The target is a DUF4327 domain-containing protein from Desertifilum.

Target sequence: MSQQVIHPMVKLQRQVQSLVDSKAIKPNDSIWKIALLYGDDWPRWKQELLAYEFTMQDPVGDLLAVEAWDDE

Starting nanobody binder, numbered sequentially along the chain: QVQLQESGGGLVQAGGSLRLSCAASGSTFGIYIMGWYRQAPGKEREFVAGITRDGRTVYADSVKGRFTISRDNAKNTVYLQMNSLKPEDTAVYYCAVYLYRRDPDTGRLVQLEEYWGQGTQVTVSS

Predicted starting complex, target first:
């Protein structure tokens, strides 16, 4: 069976969940904190977040609560 | 315990500049992230700019190119240079600091505590 390509936002959610699990951030922190901690990939992830109507001001927990990503 | 003291707010004409300062005192050893937020009347508090001890910076889109965050680690002080001010920048500006340690097993940053200043008013007249 071929490997399934992971949706970019699912990949981001996993990385953010790891930061929450390790207590680097809290769910009620705003997404800007990921930008400070996550570093070099942030400009790309910022564009993805905007396409799905997330901003730097939104809580991390709102990002983690999305169960399915609609590419429309 | 960390105490924060903001200064540098005031009234300024549109197009003008202000420099905010926030000095941290007390148990400052673990401070990793320092930042600025603002809250205009009737609005939610919003992120403005943040800086790590290593000098990595992030800015809200609304201020990028006009505001510059910096810090003096020896003085435990963070600054916000605000240029090309607009009436939309009118708000109470809050300093925040975030204390971290590294997990000895994983090397990852673990947030301990956060502290907030009392705020300083910035008013930009048209």
């Amino acid at each position: 069976m071929s490997q399934q390509v992971i949706h970019p936002m699912v990949k981001l959610q996993r990385q953010v969940q790891s930061l929450v699990d390790s207590k680097a951030i809290k769910p009620n922190d705003s997404i800007w904190k990921i930008a400070l901690l996550y570093g070099d990939d942030w400009p790309r992830w910022k564009q993805e977040l905007l396409a799905y109507e997330f901003t730097m001001q939104d809580p991390v927990g709102d990002l983690l609560a999305v169960e399915a990503w609609d590419d429309e | 315990q960390v105490q924060l003291q903001e200064s540098g707010g005031g009234l300024v004409q549109a197009g003008g500049s202000l420099r905010l300062s926030c000095a941290a005192s007390g148990s400052t050893f673990g401070i990793y992230i320092m930042g600025w937020y603002r809250q205009a009347p009737g609005k939610e508090r919003e992120f403005v700019a943040g800086i790590t001890r290593d000098g990595r910076t992030v800015y809200a889109d609304s201020v990028k190119g006009r505001f510059t965050i910096s810090r003096d680690n020896a003085k435990n002080t963070v600054y916000l240079q605000m240029n090309s001010l607009k009436p939309e920048d009118t708000a109470v500006y809050y300093c925040a600091v975030y204390l971290y340690r590294r997990d000895p097993d994983t090397g990852r940053l673990v947030q301990l505590e956060e502290y907030w200043g009392q705020g300083t008013q910035v008013t930009v007249s048209s």

Every structure and effect reported here is a computed prediction, not a measurement.

## Trial 1: positions 58 and 98

The binder mutations are p.Val58Ile and p.Tyr98Ile. Val58, in CDR2, rests against target Ala35, Leu36 and Met56, while Tyr98, in CDR3, lies on target Trp32 and Lys33. Set against the starting design, the variant has inferior predicted binding and is discarded.

Ile58 adds a contact with target Trp42, but Ile98 hardly reaches the old partners of the tyrosine. Binder Ile33 also loses target Trp32 and Lys33, and binder Glu114 loses its salt bridge to target Lys26. Removing the broad aromatic ring may loosen this patch, though the two mutations cannot be separated.

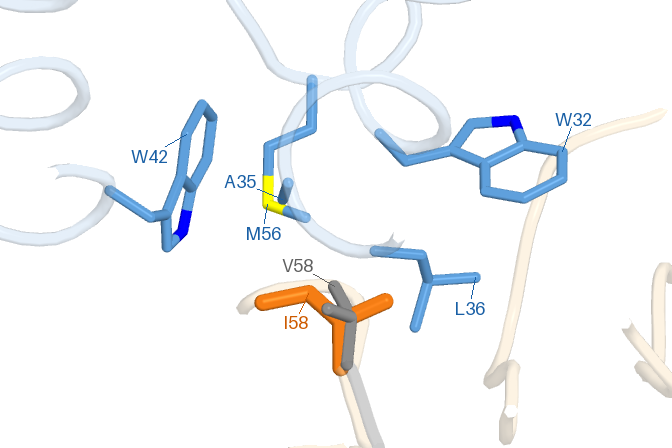
Binder p.Val58Ile near target Trp32, Ala35, Leu36, Trp42 and Met56, with the old side chain gray, the new one orange and target residues blue. These views use one predicted model apiece and draw its polar contacts as dashes; only those that persist from model to model count as bonds in the text.

## Trial 2: positions 33 and 57

This trial combines p.Ile33Leu and p.Thr57Leu. Ile33, in CDR1, contacts target Trp32, Lys33 and Leu36; Thr57, in CDR2, only grazes target Leu36. I read the pair as a predicted gain for binding, and both mutations are carried forward.

Leu33 trades target Trp32 for Leu37, and Leu57 has no lasting contact. Target Leu37 also picks up packing from binder Tyr32 and a backbone hydrogen bond from binder Arg56. Target Trp32 gains binder Val58 but loses binder Tyr37 and Tyr98. Better coverage of the hydrophobic Leu36–Leu37 stretch of target helix is a plausible reason, with the credit shared.

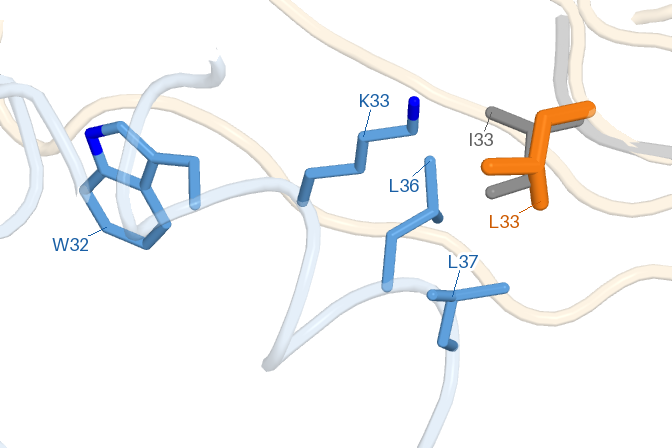
Binder p.Ile33Leu among target Trp32, Lys33, Leu36 and Leu37.

## Trial 3: positions 32 and 98

Here p.Tyr32Asp replaces a CDR1 ring lying on target Leu37, and p.Tyr98Lys replaces one lying on target Lys33. The variant is dropped, as it is predicted to bind far worse than the best design so far.

No reliable bound arrangement emerges, so the new contacts are unknown. Aspartate offers a leucine little nonpolar surface, and a lysine beside target Lys33 may be repelled.

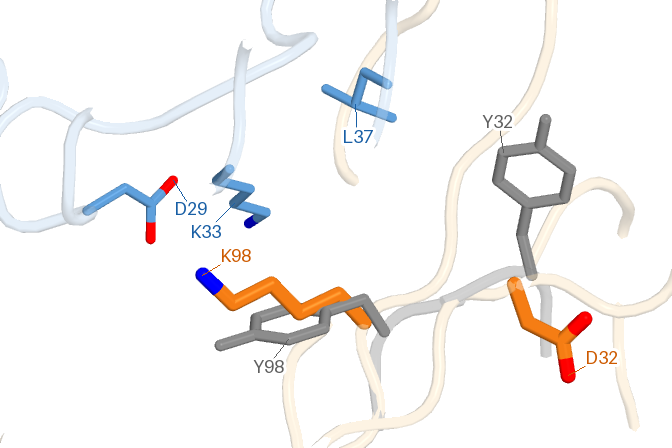
Binder p.Tyr98Lys and p.Tyr32Asp, overlaid on the earlier pose, with target Asp29, Lys33 and Leu37.

## Trial 4: positions 32 and 52

The mutations are p.Tyr32Arg and p.Thr52Tyr. Tyr32 contacts target Leu37, and Thr52, in CDR2, sits against target Leu36. Together they are expected to lower affinity sharply, and neither is kept.

The binder's placement becomes uncertain. Tyrosine may be too bulky for the space beside the target helix, while arginine again puts charge where a ring covered a leucine.

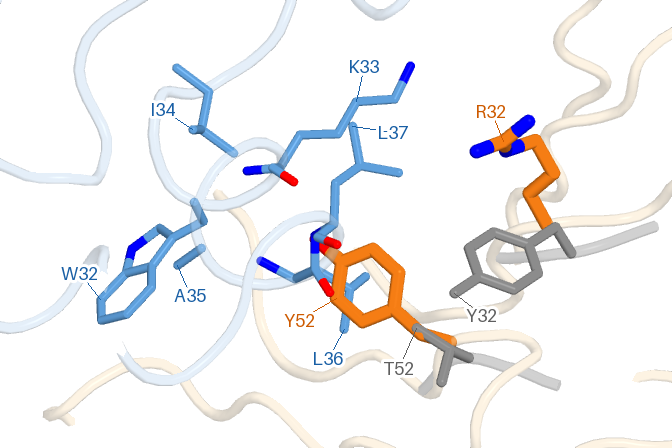
Binder p.Thr52Tyr and p.Tyr32Arg, overlaid on the earlier pose, beside target Trp32 through Leu37.

## Trial 5: positions 50 and 59

Both p.Gly50Arg and p.Tyr59Phe fall in CDR2, where Gly50 brushes target Leu36 and Tyr59 brushes target Trp32. With the best design so far as reference, predicted affinity decreases greatly, so the pair is set aside.

The modelled complex is too uncertain to interpret. Having no side chain, glycine may leave room for target Leu36 that arginine would fill, although the lost hydroxyl at binder position 59 could also matter.

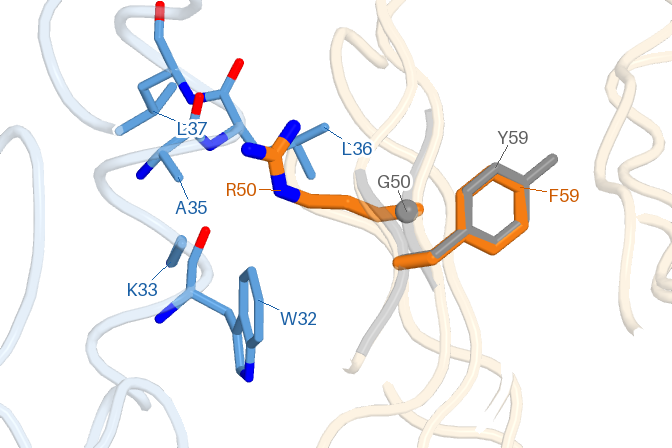
Binder p.Gly50Arg and p.Tyr59Phe, overlaid on the earlier pose, near target Trp32, Ala35 and Leu36.

## Trial 6: positions 58, 98 and 100

This variant carries p.Val58Ile, p.Tyr98Glu and p.Tyr100Ile. Val58 contacts target Trp32, Ala35 and Leu36, and Tyr98 contacts target Lys33. Tyr100, in CDR3, lies against target Ala24 and Leu37 and hydrogen-bonds to the Ala24 backbone. The combination is predicted to be highly detrimental to binding and is not retained.

There is no dependable pose. Two rings disappear at once, and isoleucine cannot supply the hydrogen bond. Any attraction between binder Glu98 and target Lys33 seems insufficient to compensate.

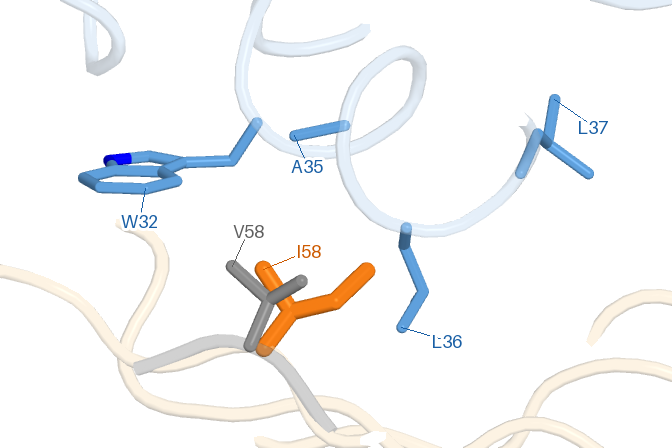
Binder p.Val58Ile, overlaid on the earlier pose, with target Trp32, Ala35, Leu36 and Leu37.

## Trial 7: positions 33, 59 and 114

The mutations are p.Leu33Pro, p.Tyr59His and p.Glu114Gln. Leu33 spans target Lys33, Leu36 and Leu37, Tyr59 skims target Trp32, and Glu114, in CDR3, sits near the like-charged target Asp29. Compared with the best design so far, the variant has far inferior predicted binding and is rejected.

Its position on the target is unresolved. Proline has less reach than leucine and may distort CDR1, which could mask any benefit from removing the charge repulsion.

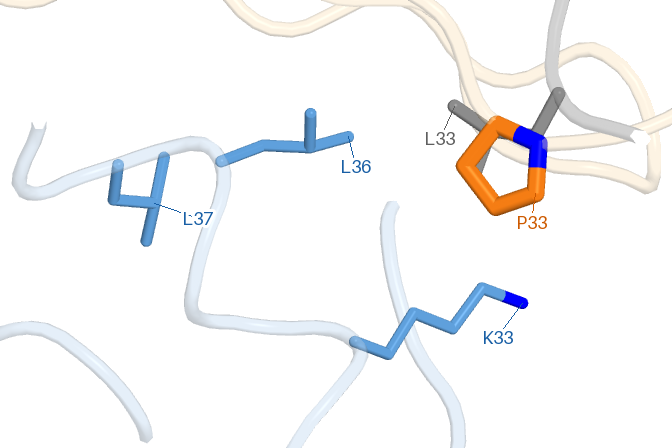
Binder p.Leu33Pro beside target Lys33, Leu36 and Leu37.

## Trial 8: positions 50 and 56

This trial pairs p.Gly50Val with p.Arg56His in CDR2. Gly50 lightly touches target Leu36. Arg56 hydrogen-bonds to the backbone of target Leu36 and Leu37 and rests on Leu36 and Gly39. To my eye this is a large predicted loss for binding, and the pair goes no further.

No trustworthy complex is obtained. Histidine probably cannot reach the backbone carbonyls as a long arginine does, and even valine may crowd binder position 50.

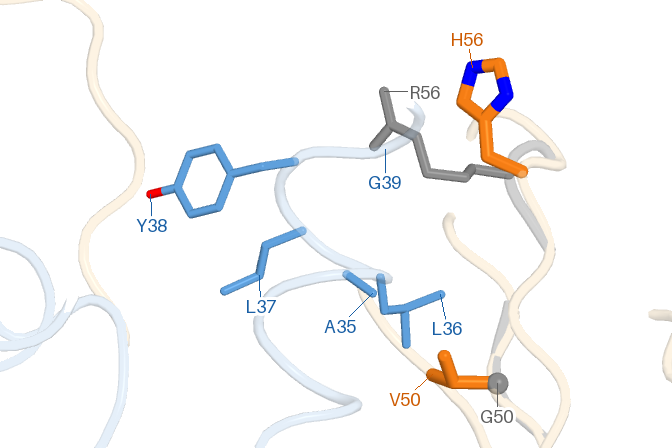
Binder p.Arg56His and p.Gly50Val, overlaid on the earlier pose, along target Ala35 through Gly39.

## Trial 9: positions 100, 108 and 110

CDR3 receives p.Tyr100Ile, p.Arg108Leu and p.Val110Leu. Tyr100 engages target Ala24 and Leu37, Arg108 hydrogen-bonds to target Ser18, and Val110 grazes target Ser22 and Lys23. This one is a drop, with much weaker predicted binding.

The binder finds no convincing placement. Two hydrogen-bonding side chains give way to nonpolar ones, and the recurrence of p.Tyr100Ile from trial 6 makes it a suspect without isolating it.

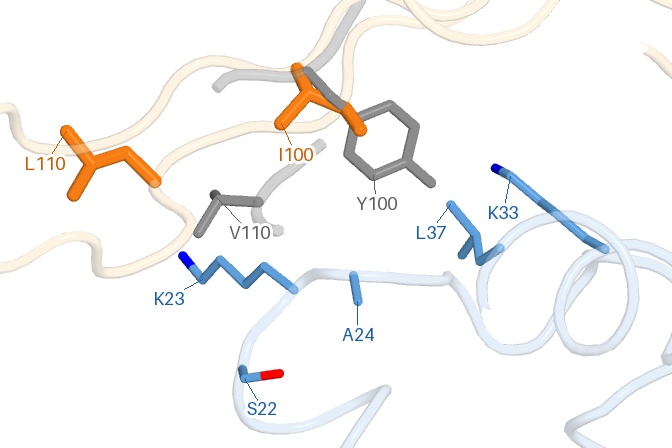
Binder p.Tyr100Ile and p.Val110Leu, overlaid on the earlier pose, with target Ser22, Lys23, Ala24 and Leu37.

## Trial 10: positions 50, 98 and 109

The mutations are p.Gly50Glu, p.Tyr98Ser and p.Leu109Ile. Gly50 brushes target Leu36, Tyr98 lies on target Lys33, and Leu109, in CDR3, skims target Ser22, Lys23, Ala24 and Leu37. The set is expected to lower affinity substantially and is discarded.

The pose is again unreliable. Glutamate may force bulk and charge against target Leu36, while serine gives up the ring that covered target Lys33.

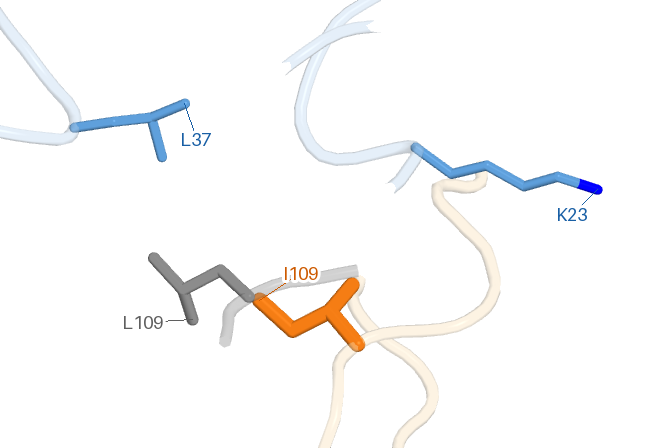
Binder p.Leu109Ile, overlaid on the earlier pose, near target Lys23 and Leu37.

## Trial 11: positions 52, 58 and 108

This variant carries p.Thr52Ser, p.Val58Pro and p.Arg108Leu. Thr52 contacts target Leu36, Val58 contacts target Trp32, Ala35 and Leu36, and Arg108 hydrogen-bonds to target Ser18. Relative to the best design so far, predicted affinity increases, and all three are carried forward.

Pro58 keeps the same three partners, while Ser52 only grazes target Leu36 and Leu108 only grazes target Ser22. Binder Arg56 leaves target Leu36 to lie along Leu37 and Tyr38. The contacts do not clearly explain the gain, though proline may stiffen CDR2 and serine may ease crowding. The hydrogen bond to target Ser18 appears dispensable.

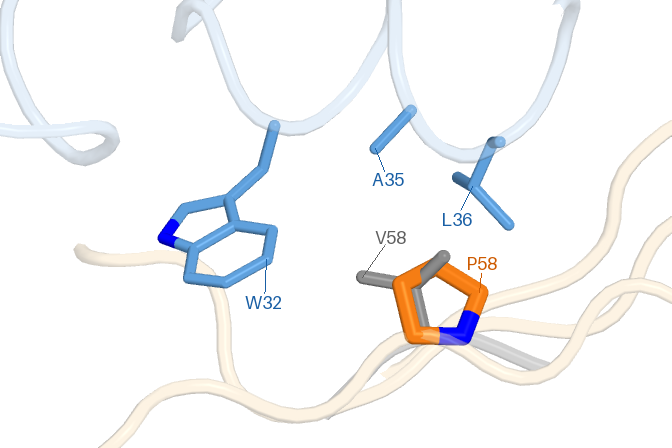
Binder p.Val58Pro against target Trp32, Ala35 and Leu36.

## Trial 12: positions 33 and 56

The mutations are p.Leu33Phe and p.Arg56Tyr. Leu33 contacts target Lys33, Leu36 and Leu37; Arg56 lies along target Leu37 and Tyr38 and hydrogen-bonds to the Leu37 backbone. Applied to this binder, they are predicted to be strongly detrimental, and neither stays.

Phe33 loses target Lys33, and Tyr56 moves to target Gly39, Trp42 and Pro43, giving up the hydrogen bond. Binder Asp54 gains a backbone hydrogen bond to target Asp40, but at the price of bringing two negative charges together. The rings seem to shift the fit away from more useful contacts.

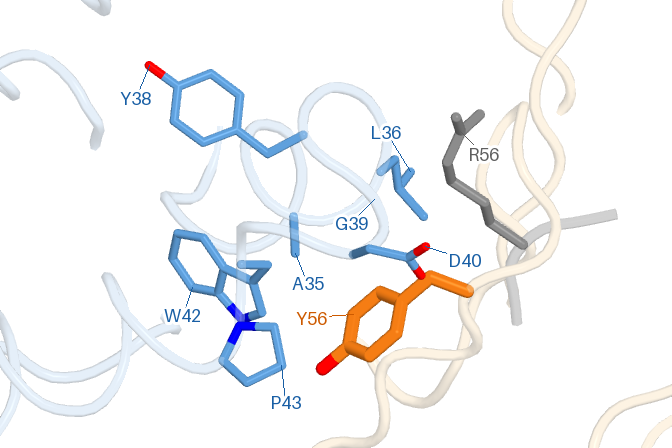
Binder p.Arg56Tyr with target Tyr38, Gly39, Asp40, Trp42 and Pro43.

## Trial 13: positions 58 and 111

Here p.Pro58Ala accompanies p.Gln111Leu. Pro58 touches target Trp32, Ala35 and Leu36. Gln111, in CDR3, makes a backbone-to-backbone hydrogen bond with target Lys23 and another hydrogen bond to target Lys33. Against the best design so far, modelled binding is far inferior, so the variant is rejected.

Ala58 reaches only target Leu36, and Leu111 keeps only the backbone bond. Binder Leu33 loses target Lys33, and binder Arg56 loses target Leu37. Binder Tyr37 regains target Trp32, but binder Lys64 approaches the like-charged target Lys46. Reduced packing and a missing polar partner for target Lys33 could both contribute.

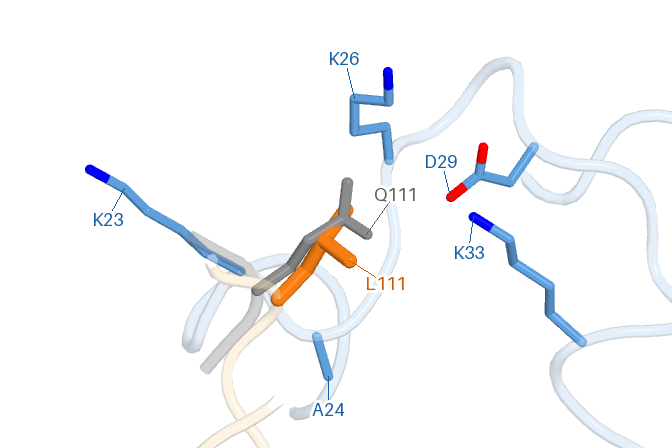
Binder p.Gln111Leu with target Lys23, Ala24, Lys26, Asp29 and Lys33.

## Trial 14: positions 32, 56 and 100

The mutations are p.Tyr32Glu, p.Arg56Thr and p.Tyr100Gln. All three original residues touch target Leu37, with Arg56 also reaching target Tyr38 and Tyr100 reaching target Ala24. I take the result as a major predicted loss for binding, and nothing is kept.

No credible bound structure results. Smaller polar side chains probably strip away much of the cover around target Leu37, and threonine is likely too short to reach its backbone.

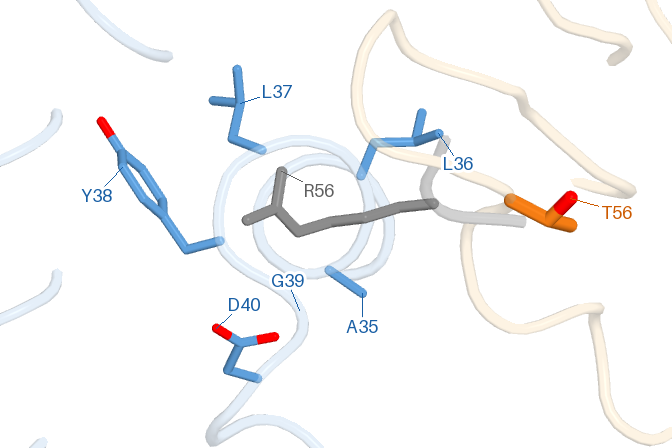
Binder p.Arg56Thr, overlaid on the earlier pose, beside target Ala35 through Asp40.

## Trial 15: positions 33 and 98

This trial combines p.Leu33Gly and p.Tyr98Arg. Both original residues contact target Lys33, and Leu33 also touches target Leu36 and Leu37. The variant is dropped, being predicted to bind far worse.

Its placement is too uncertain to assign contacts. Glycine would leave a gap over the target helix, and arginine would set a positive charge beside target Lys33.

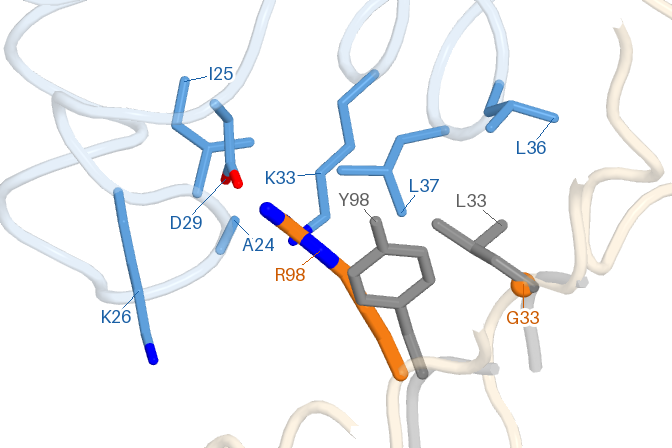
Binder p.Leu33Gly and p.Tyr98Arg, overlaid on the earlier pose, with target Asp29, Lys33, Leu36 and Leu37.

## Trial 16: positions 32 and 52

The mutations are p.Tyr32Glu and p.Ser52Lys. Tyr32 rests on target Leu37, and Ser52 just brushes target Leu36. The pair is expected to lower affinity greatly and is set aside.

Glu32 makes no persistent contact, while Lys52 lies against target Leu36. Binder Arg56 loses target Leu37, and binder Leu33 loses target Lys33. CDR3 gains packing on target Ser22 and Tyr38 and a salt bridge from Glu114 to target Lys33, but these apparently cannot make up for uncovering target Leu37.

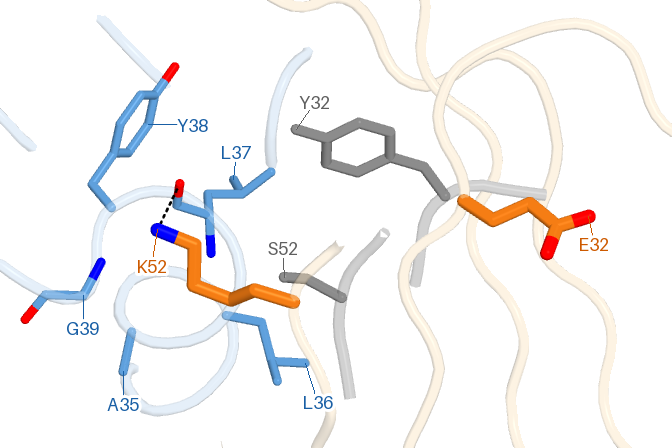
Binder p.Ser52Lys and p.Tyr32Glu beside target Ala35 through Gly39.

## Trial 17: positions 32 and 100

Here p.Tyr32Leu and p.Tyr100Phe replace two tyrosines that contact target Leu37; Tyr100 also lies on target Ala24 and hydrogen-bonds to its backbone. Predicted affinity falls steeply from that of the best design so far, and both tyrosines stay.

The variant has no well-defined pose, although both replacements are hydrophobic. Nonpolar surface alone therefore seems insufficient: the ring at binder position 32, the hydroxyl at 100, or both may be needed.

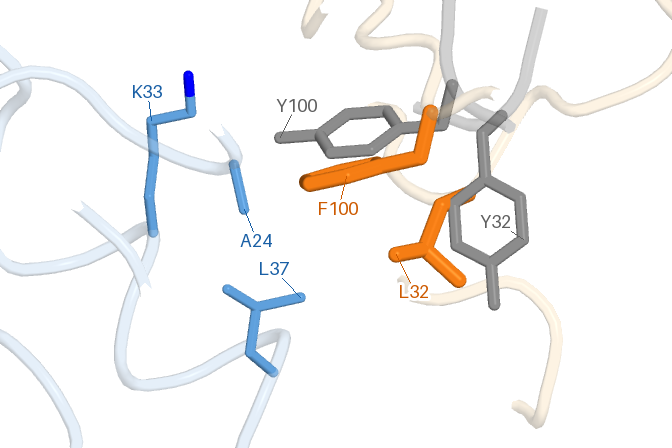
Binder p.Tyr100Phe and p.Tyr32Leu with target Ala24, Lys33 and Leu37.

## Trial 18: positions 33 and 98

The mutations are p.Leu33Trp and p.Tyr98Glu. Leu33 sits among target Lys33, Leu36 and Leu37, and Tyr98 lies on target Lys33. They are predicted to be very detrimental to binding and are not adopted.

The complex cannot be modelled with confidence. Tryptophan may overfill a site that suits leucine, and glutamate lacks the flat face that tyrosine can lay along a lysine's carbon chain.

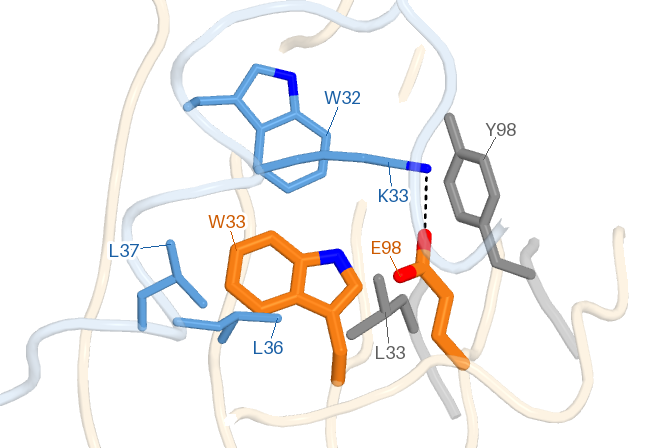
Binder p.Leu33Trp and p.Tyr98Glu with target Trp32, Lys33, Leu36 and Leu37.

## Trial 19: positions 57, 98 and 111

This variant carries p.Leu57Thr, p.Tyr98Asp and p.Gln111Lys. Leu57 has no stable target contact, Tyr98 lies on target Lys33, and Gln111 hydrogen-bonds to target Lys33 and the Lys23 backbone. Set against the best design so far, it has far inferior predicted binding and is discarded.

Thr57 remains unengaged. Asp98 forms a salt bridge with target Lys33 but lies near target Asp29; Lys111 keeps the backbone bond and bridges to target Asp29 but lies near target Lys33. Each attraction thus comes with a repulsion, which may cancel its value. Binder Arg56 also leaves target Leu37 and Tyr38 for Leu36, while binder Tyr37 regains target Trp32.

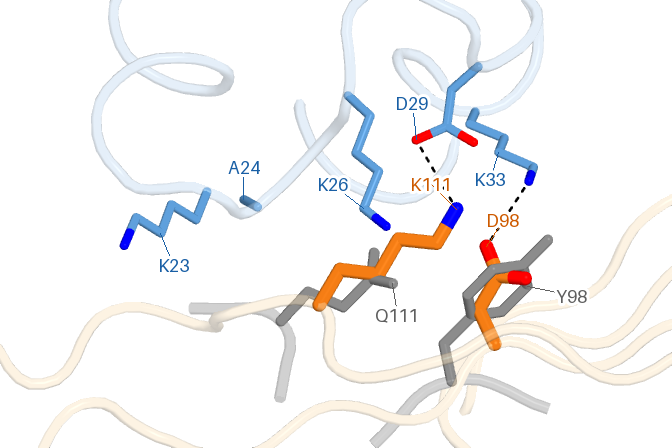
Binder p.Gln111Lys and p.Tyr98Asp with target Lys23, Lys26, Asp29 and Lys33.

## Best design

The overall best is the trial 11 variant, carrying p.Ile33Leu, p.Thr52Ser, p.Thr57Leu, p.Val58Pro and p.Arg108Leu. It is predicted to bind far better than the starting design, and its modelled interface is of moderate confidence.

Final sequence: QVQLQESGGGLVQAGGSLRLSCAASGSTFGIYLMGWYRQAPGKEREFVAGISRDGRLPYADSVKGRFTISRDNAKNTVYLQMNSLKPEDTAVYYCAVYLYRRDPDTGLLVQLEEYWGQGTQVTVSS

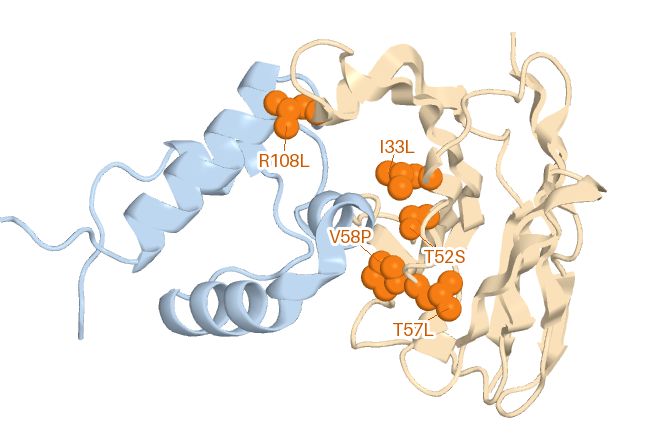
The final complex, with the target pale blue, the binder pale orange and side chains that differ from the start as orange spheres.

## What the target wants

Every trial changes several residues, so these preferences are inferences. The predictions favor close coverage of the target helix at Trp32, Lys33, Ala35, Leu36 and Leu37. On the binder, that means medium-sized leucine at 33, compact proline at 58, and tyrosines at 32, 98 and 100, the last also bonding to the target Ala24 backbone. They favor long, hydrogen-bonding Arg56 for the target Leu37 backbone, neutral polar Gln111 for target Lys33, and little bulk at binder positions 50 and 52.

Around this core, binder Phe47 contacts target Trp32 and the Gln57 backbone, and binder Asp61 and Glu114 form salt bridges with target Lys46 and Lys26. Phe47 and Asp61 are untested, and the retained leucines at binder positions 57 and 108 make little or no contact.

The predictions disfavor replacing the three tyrosines, putting a much smaller or larger residue at binder position 33, and filling the space beside target Leu36. They also disfavor charges at binder positions 98 and 111, where target Asp29 and Lys33 lie close enough together that attracting one can mean repelling the other.